Reshaping a nanobody against a YdbL family protein

An arginine stood out on the helical face of the target, a YdbL family protein from Oceanospirillaceae, with oily isoleucines on either side and charged residues just beyond. The binder was a 122-residue nanobody, whose three binding loops are called CDR1, CDR2 and CDR3. All structures and binding effects described here were computed, and none was measured.

Target sequence: MIKYALKTVMKPFILLTLMFSLANTAWALSLDEAKSQGLVGELSNGYLGLVKNGNAAVKNLVDDINRKRRAAYAAKAKKAGVELKIIEIRIGERLQERANKGEYVQRSNGQWQQK

Starting binder: QVQLQESGGGLVQAGDSLRLSCTTSGSISNIFEVGWFRQAPGEEREFGASITRRGSTFYADSVKGRFTISRDNAKNTVYLQMNSLKAEDTAVYYCAAGLLYSSGPIGFFDYWGQGTQVTVSS

Computed backbone of the complex, before any changes:
């Protein structure tokens, strides 16, 4: 087996940085993974909520997606000439109905229900 | 395949009421939302009101307080009660159905009726 010069010529910081970068990429949590693990669920208002106390990565995922959703909902509401809340509720109800078996939706009383 | 049949349109005077009906048939189990749209001559079709499978109702600002959408699940029929009609309510009214599992974007309506004319004379 040929030894690569990579181990002998690369500085420790470069190898550690590369492994850290790959580890960060490999640890990126998707929405589908978070939903399937029961960490996040759909609120009736079109936004994600935490089903369980999540770590910082789960909280950041929720915040990032909700910010993007709000921007998209606001654009739809402006185009349709309706209040933002109308788009949020219409989309939220559909997202909850479409949720896969085993995923979580929040009932109007605040309780989480597994589909 | 979903079919939508509107009825109840006609000629009325300003201040009058009308009730439109939309009967759904065919593969209706996938219907998530039924809505009413209207199109005045020379204008684009605009949203009026809708009702979801859960019974949530939504209204355009131009019809809030005057129009009421409701549903009779036993008859597969959605109603639009239109009160205090104005000349500017004159339009062809279309019933539309949005599917739960649709290829279109959220808020898209997949099936449309033929339309019913509502004319409000002043």
């Amino acid at each position: 087996m040929i030894k690569y010069a990579l181990k002998t010529v690369m500085k420790p910081f470069i190898l550690l940085t590369l492994m850290f970068s790959l580890a960060n990429t490999a640890w990126a949590l998707s929405l589908d993974e978070a939903k399937s693990q029961g960490l996040v669920g759909e609120l009736s208002n079109g936004y994600l909520g935490l089903v369980k106390n999540g770590n910082a990565a789960v909280k950041n995922l929720v915040d990032d997606i909700n910010r993007k959703r709000r921007a998209a909902y606001a654009a739809k509401a402006k185009k349709a000439g309706v209040e933002l809340k109308i788009i949020e509720i219409r989309i939220g109800e559909r997202l909850q109905e479409r949720a896969n078996k085993g995923e979580y939706v929040q009932r109007s009383n605040g309780q989480w229900q597994q589909k | 395949q979903v079919q939508l049949q509107e009825s109840g349109g006609g000629l009325v005077q300003a201040g009058d009421s009308l009730r439109l009906s939309c009967t759904t048939s065919g593969s209706i189990s996938n219907i998530f939302e039924v809505g009413w749209f209207r199109q005045a001559p020379g204008e684009e079709r605009e949203f009026g009101a809708s009702i979801t499978r859960r019974g949530s109702t939504f209204y355009a600002d131009s019809v809030k307080g005057r129009f009421t959408i409701s549903r009779d699940n036993a008859k597969n029929t959605v109603y639009l009660q239109m009160n205090s009609l104005k000349a500017e309510d004159t339009a062809v009214y279309y019933c539309a159905a949005g599917l739960l599992y649709s290829s279109g974007p959220i808020g898209f309506f997949d099936y449309w009726g033929q339309g019913t004319q509502v004319t409000v004379s002043s």

Residues were numbered sequentially along each chain, without an antibody numbering scheme. In the starting model, that arginine, the target's Arg90, formed a salt bridge with the binder's Glu33. CDR2 reached the target's Glu93, Gln96 and Glu97, while CDR3 lay across its Ile91, Arg94, Glu97 and Arg98. Each candidate added substitutions to the running best, initially this starting binder, and was compared with it.

Glu33→Lys, Ser56→Gly and Gly98→Thr in the binding loops were predicted to disfavor binding strongly. No reliable complex emerged, so only the old contacts offered clues. Lysine reversed the charge that had paired with the target's Arg90, and glycine removed the hydroxyl that had bonded to its Glu93. Gly98 had made no lasting contact. Either loss could have mattered.

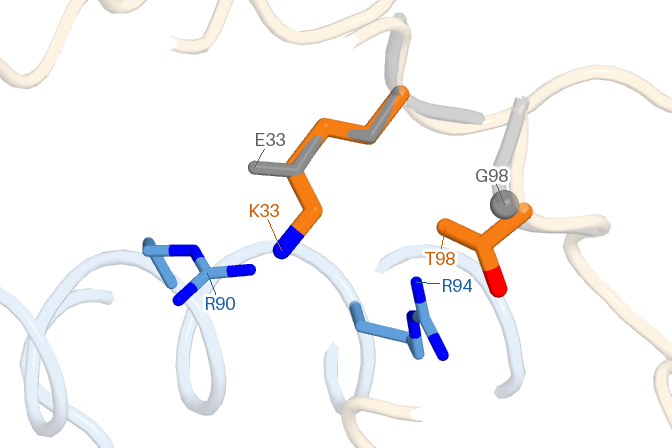
Glu33→Lys and Gly98→Thr are laid onto the earlier pose near the target's Arg90 and Arg94, with old side chains gray, new ones orange and target residues blue. Only one of the repeated predictions is pictured each time, with dashes for its possible hydrogen bonds; the description keeps to bonds found in a majority of the models.

The complex bearing Leu100→Phe, Ser102→Ala and Gly107→Leu was predicted to be much looser than with the running best. Leu100 had rested against the target's Glu97 and Arg98, while the other two positions only grazed its arginines. The candidate could not be placed with confidence. Extra bulk or the loss of a flexible glycine may have disturbed CDR3.

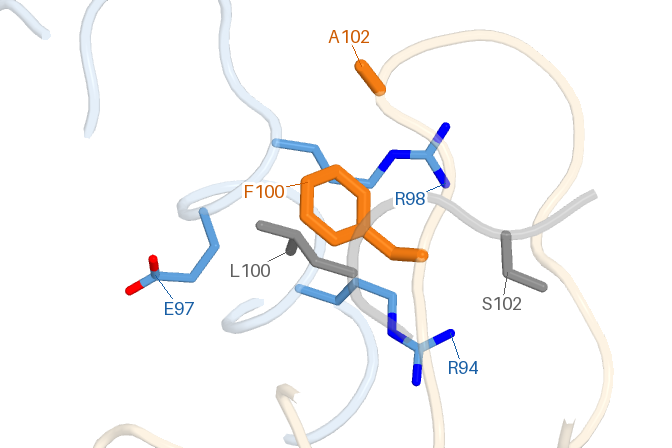
Leu100→Phe and Ser102→Ala are laid onto the earlier pose beside the target's Arg94, Glu97 and Arg98.

The model suggested that Phe32→Tyr, Arg54→Glu and Ser56→Arg left affinity far lower than before, with no dependable binding arrangement. All three original residues had met the target's Glu93, and Arg54 had also formed a salt bridge with its Glu97. Glutamate at 54 would bring negative charge to an acidic patch, a plausible but unisolated cause.

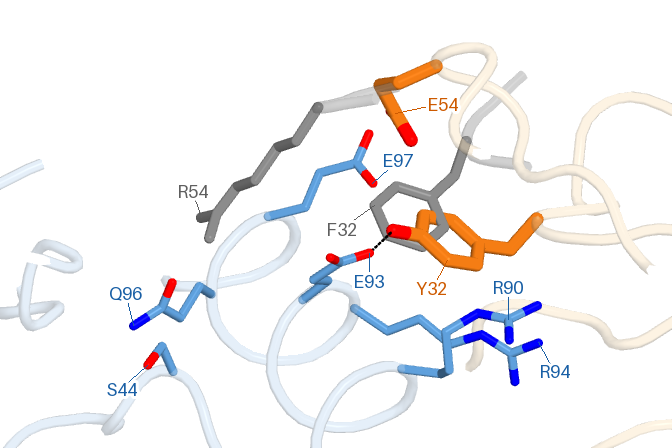
Phe32→Tyr and Arg54→Glu are shown with the target's Ser44, Arg90, Glu93, Arg94, Gln96 and Glu97.

For Phe58→Trp, Leu99→Asp and Leu100→Trp, predicted affinity was severely compromised. Phe58 had covered the target's Ile86, Ile89 and Arg90, Leu100 had lain against its Glu97 and Arg98, and Leu99 had brushed its Arg94. The large tryptophans may not have fitted, but with no trustworthy complex, the substitutions could not be judged individually.

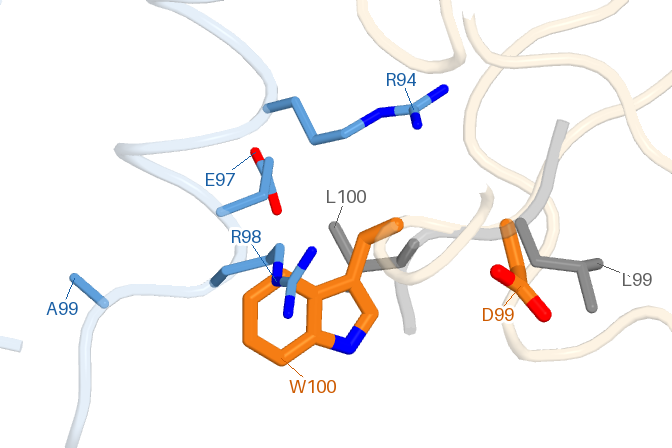
Leu100→Trp and Leu99→Asp are laid onto the earlier pose near the target's Arg94, Glu97, Arg98 and Ala99.

Given Arg54→Tyr alone, the model expected greatly diminished binding and found no convincing placement. This CDR2 arginine had leaned on the target's Glu93, hydrogen-bonded to its Gln96 and paired with its Glu97. Tyrosine can donate a hydrogen bond, but it lacks the positive charge and flexible reach that probably suited these neighbors.

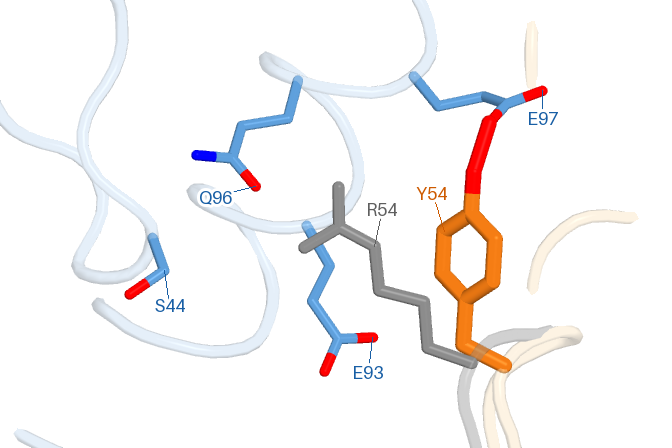
Arg54→Tyr is shown with the target's Ser44, Glu93, Gln96 and Glu97.

Ser50→Glu, Phe58→Tyr and Phe108→Tyr weighed heavily against binding in the prediction, and the binder's position became uncertain. Ser50 had been at the fringe of the target's Arg90, and Phe108 had lacked a stable contact. A glutamate near an arginine might seem attractive, but it needs room, and tyrosine at 58 brought a polar hydroxyl toward the target's isoleucines. Neither explanation was tested separately.

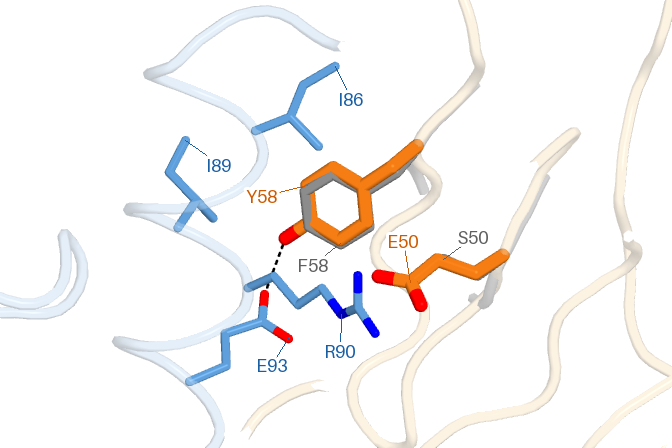
Phe58→Tyr and Ser50→Glu are shown with the target's Ile86, Ile89, Arg90 and Glu93.

The complex bearing Pro105→Asp was predicted to be tighter than with the running best. This CDR3 proline had skimmed the target's Lys76 and Arg94, and the aspartate kept only a light touch on Lys76. No salt bridge appeared, so the contacts did not explain the gain. Longer-range attraction to this basic surface, or a freer backbone, may have helped. The candidate became the running best.

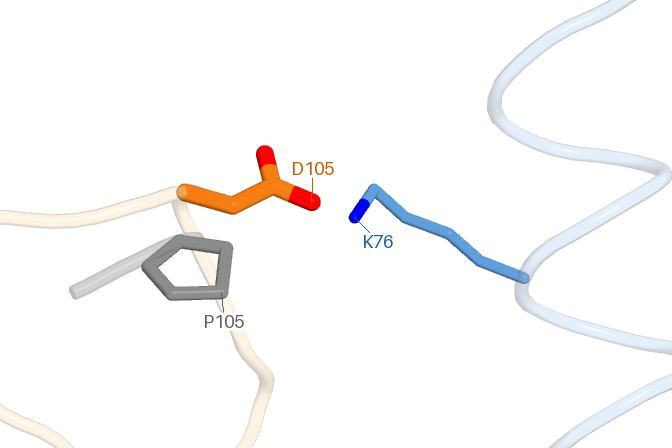
Pro105→Asp is shown beside the target's Lys76.

The model suggested that Arg54→Tyr, Leu99→Asp and Asp105→Pro left affinity much lower than before, without a credible complex. This candidate undid the recent gain and again removed the arginine serving the target's Gln96 and Glu97. Tyr54 had already been costly alone, so the result said little about Asp99. The running best kept Asp105.

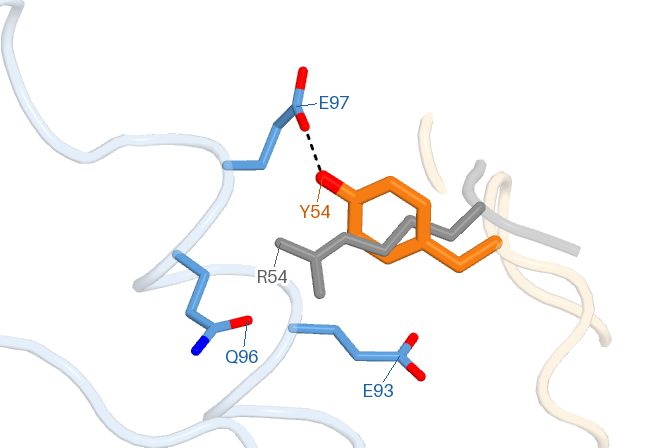
Arg54→Tyr is shown against the target's Glu93, Gln96 and Glu97.

For Ser56→Thr, Leu99→Asp and Leu100→Ile, predicted affinity was greatly improved. Thr56 preserved the hydrogen bond to the target's Glu93, and Ile100 still rested against its Glu97 and Arg98. Where Leu99 had only grazed the target's Arg94, Asp99 made a hydrogen bond to it involving the backbone. Elsewhere, the binder's Ser50 gained a hydrogen bond to the target's Arg90, and its Phe108 settled against the target's Ile91.

The loops seemed to have seated more snugly, although no one substitution could take the credit. Asp99 had also appeared in two poorly scoring candidates, a reminder that companions can mask what a substitution offers. All three substitutions joined Asp105 in the running best.

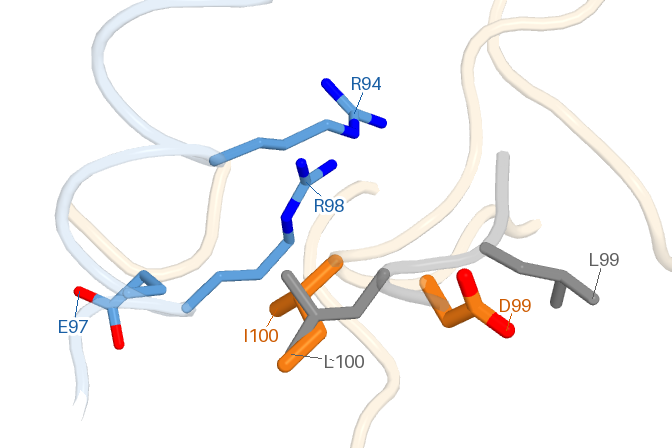
Leu100→Ile and Leu99→Asp are shown with the target's Arg94, Glu97 and Arg98.

Given Glu33→Arg, the model expected sharply diminished binding. In the running best, this CDR1 glutamate formed salt bridges with the target's Arg90 and Arg94. The arginine held no lasting contact, and the binder adopted a different pose. Together with the earlier lysine candidate, this suggested that positive charge was unsuited to the position.

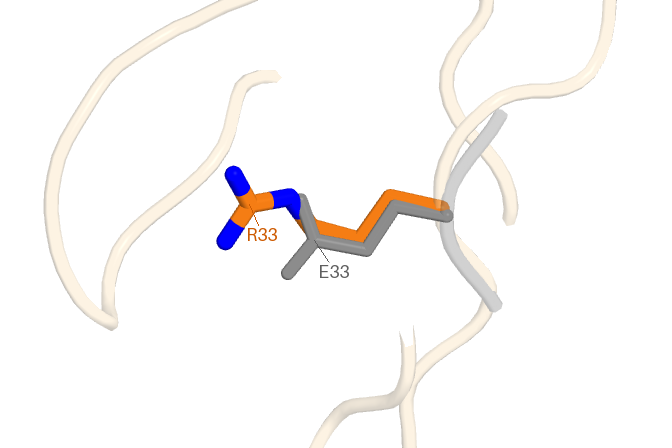
Glu33→Arg is shown with the old binder laid onto the new pose, where no target residue is near enough to draw.

Phe32→Ile, Thr52→Glu and Phe109→Leu were predicted to disfavor binding strongly. Phe32 had spanned the target's Glu93, Arg94 and Glu97, whereas isoleucine met only Arg94. Thr52 had hydrogen-bonded to the target's Glu93, but glutamate ended up near its Glu97, where the like charges probably repelled. Leu109 found the target's Ile87 in a changed pose, evidently without making up for the losses.

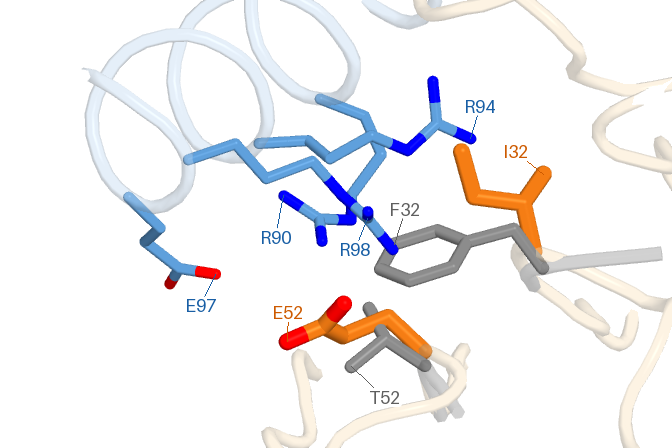
Phe32→Ile and Thr52→Glu are shown near the target's Arg90, Arg94, Glu97 and Arg98, with the old binder laid onto the new pose.

The complex bearing Gly98→Arg was predicted to be far looser than with the running best. The small CDR3 glycine had only brushed the target's Arg94, while arginine put positive charge beside both that residue and the target's Arg90. The pose shifted. The binder's Ile100 and Ser102 gained backbone hydrogen bonds to Arg94, but its Glu33 lost the salt bridge there and its Ser50 lost the bond to Arg90. Repulsion and crowding were both plausible causes.

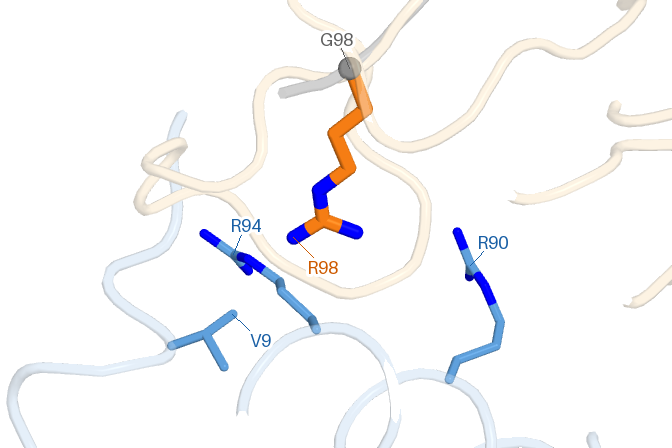
Gly98→Arg is shown near the target's Val9, Arg90 and Arg94, with the old binder laid onto the new pose.

The model suggested that Ile100→Gln, Phe108→Tyr and Phe109→Glu left affinity far below that of the running best, and it could not settle on a complex. Phe108 had by then nestled among the target's Ile87, Arg90, Ile91 and Arg94, while Phe109 only skirted Arg90. Every substitution made a nonpolar CDR3 side chain more polar, which may have spoiled its fit against the target or within the loop.

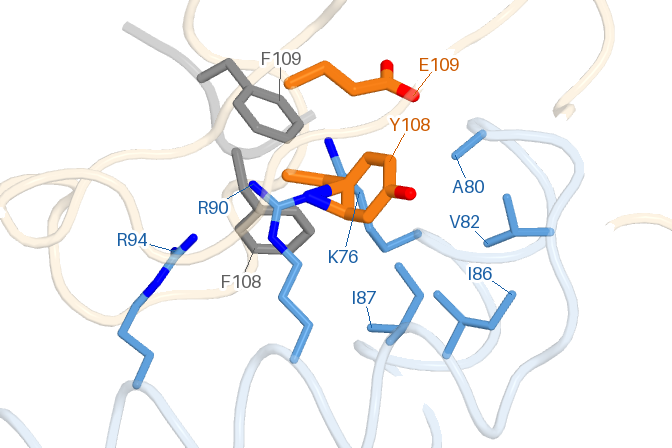
Phe108→Tyr and Phe109→Glu are shown with the target's Lys76, Ala80, Val82, Ile86, Ile87, Arg90 and Arg94.

For Tyr101→Arg, predicted affinity was badly compromised. The tyrosine had lain against the target's Arg98, which the new arginine scarcely reached. The pose shifted, and although some contacts formed elsewhere, the binder's Phe32 left the target's Glu93 and Glu97, and its Glu33 lost the bridge to the target's Arg94. An aromatic ring can stack well against arginine, and a like charge was probably a poor replacement.

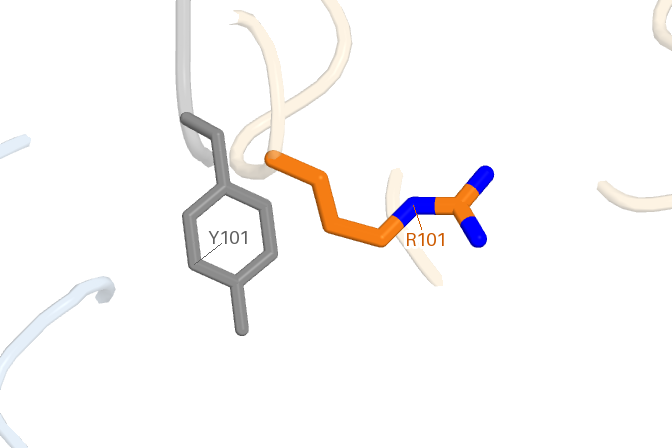
Tyr101→Arg is shown with the old binder laid onto the new pose, with no target residue close enough to include.

Given Arg54→Lys, the model expected greatly diminished binding. Lysine kept the charge but made only glancing contact with the target's Glu93 and Glu97, losing the salt bridge and the hydrogen bond to its Gln96. The binder's Ser50 and Phe108 also lost their hold on the target's Arg90. Charge alone seemed insufficient: arginine's broad, flat tip can donate hydrogen bonds to several neighbors at once.

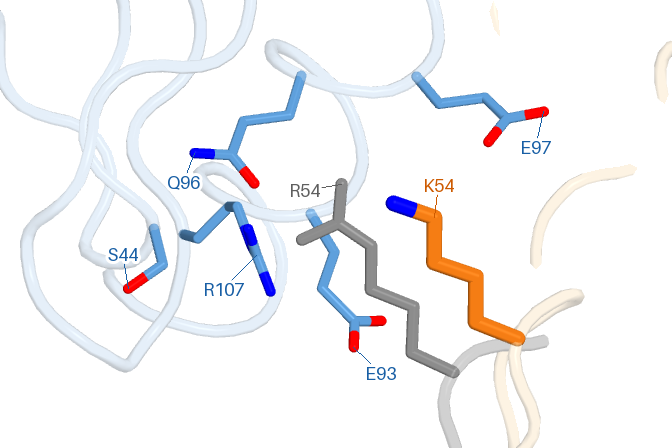
Arg54→Lys is shown with the target's Ser44, Glu93, Gln96, Glu97 and Arg107.

Phe32→Arg in CDR1 was predicted to disfavor binding heavily and yielded no reliable complex. Arginine might have paired with the target's Glu93 or Glu97, but it would also have approached its Arg94. Since the candidates with tyrosine or isoleucine here also fared poorly, albeit with other substitutions, a plain aromatic ring seemed best suited to lie across these long side chains.

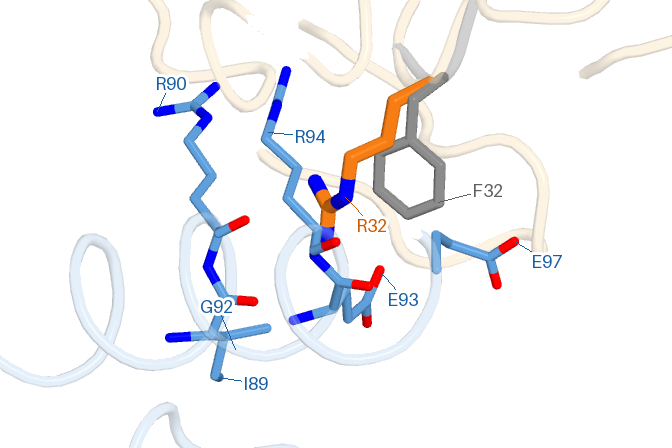
Phe32→Arg is laid onto the earlier pose among the target's Ile89, Arg90, Gly92, Glu93, Arg94 and Glu97.

The best design overall carried Ser56→Thr, Leu99→Asp, Leu100→Ile and Pro105→Asp. It was predicted to bind far better than the starting binder, although confidence in its modelled interface was only moderate.

Final binder: QVQLQESGGGLVQAGDSLRLSCTTSGSISNIFEVGWFRQAPGEEREFGASITRRGTTFYADSVKGRFTISRDNAKNTVYLQMNSLKAEDTAVYYCAAGDIYSSGDIGFFDYWGQGTQVTVSS

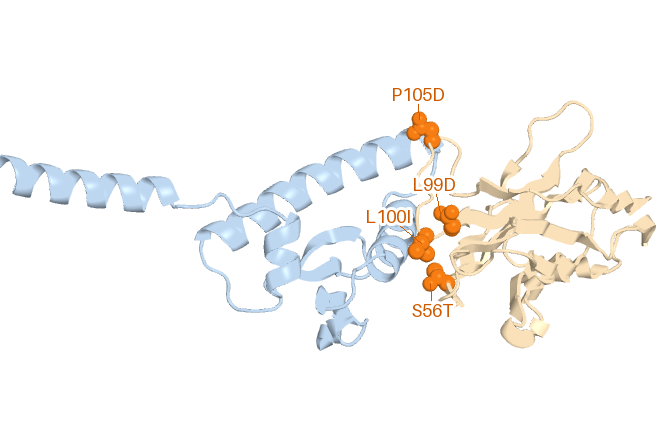
The whole final complex is shown with the target pale blue, the binder pale orange and the side chains that differ from the start as orange spheres.

The predictions favored a binder that matched each part of this helical face. The target's Arg90 and Arg94 were best met by Glu33, supported by the small Ser50 and by Asp99, with Asp105 near the target's Lys76. The target's Glu93, Gln96 and Glu97 called for hydroxyl side chains at binder positions 52 and 56 and specifically arginine at 54, with the binder's Arg53 also bridging to Glu97. The binder's Phe58 and Phe108 covered the target's isoleucines, its Phe32 lay across the middle of the site, and its Ile100 and Tyr101 rested against the target's Arg98.

The clearest things to avoid were arginine at binder positions 32, 33, 98 or 101, all near target arginines, and the replacement of Arg54, even by lysine. Less certainly, because these substitutions came in groups, the predictions discouraged acids at 52 or 54 and bulkier or more polar side chains at 58, 100 and 108.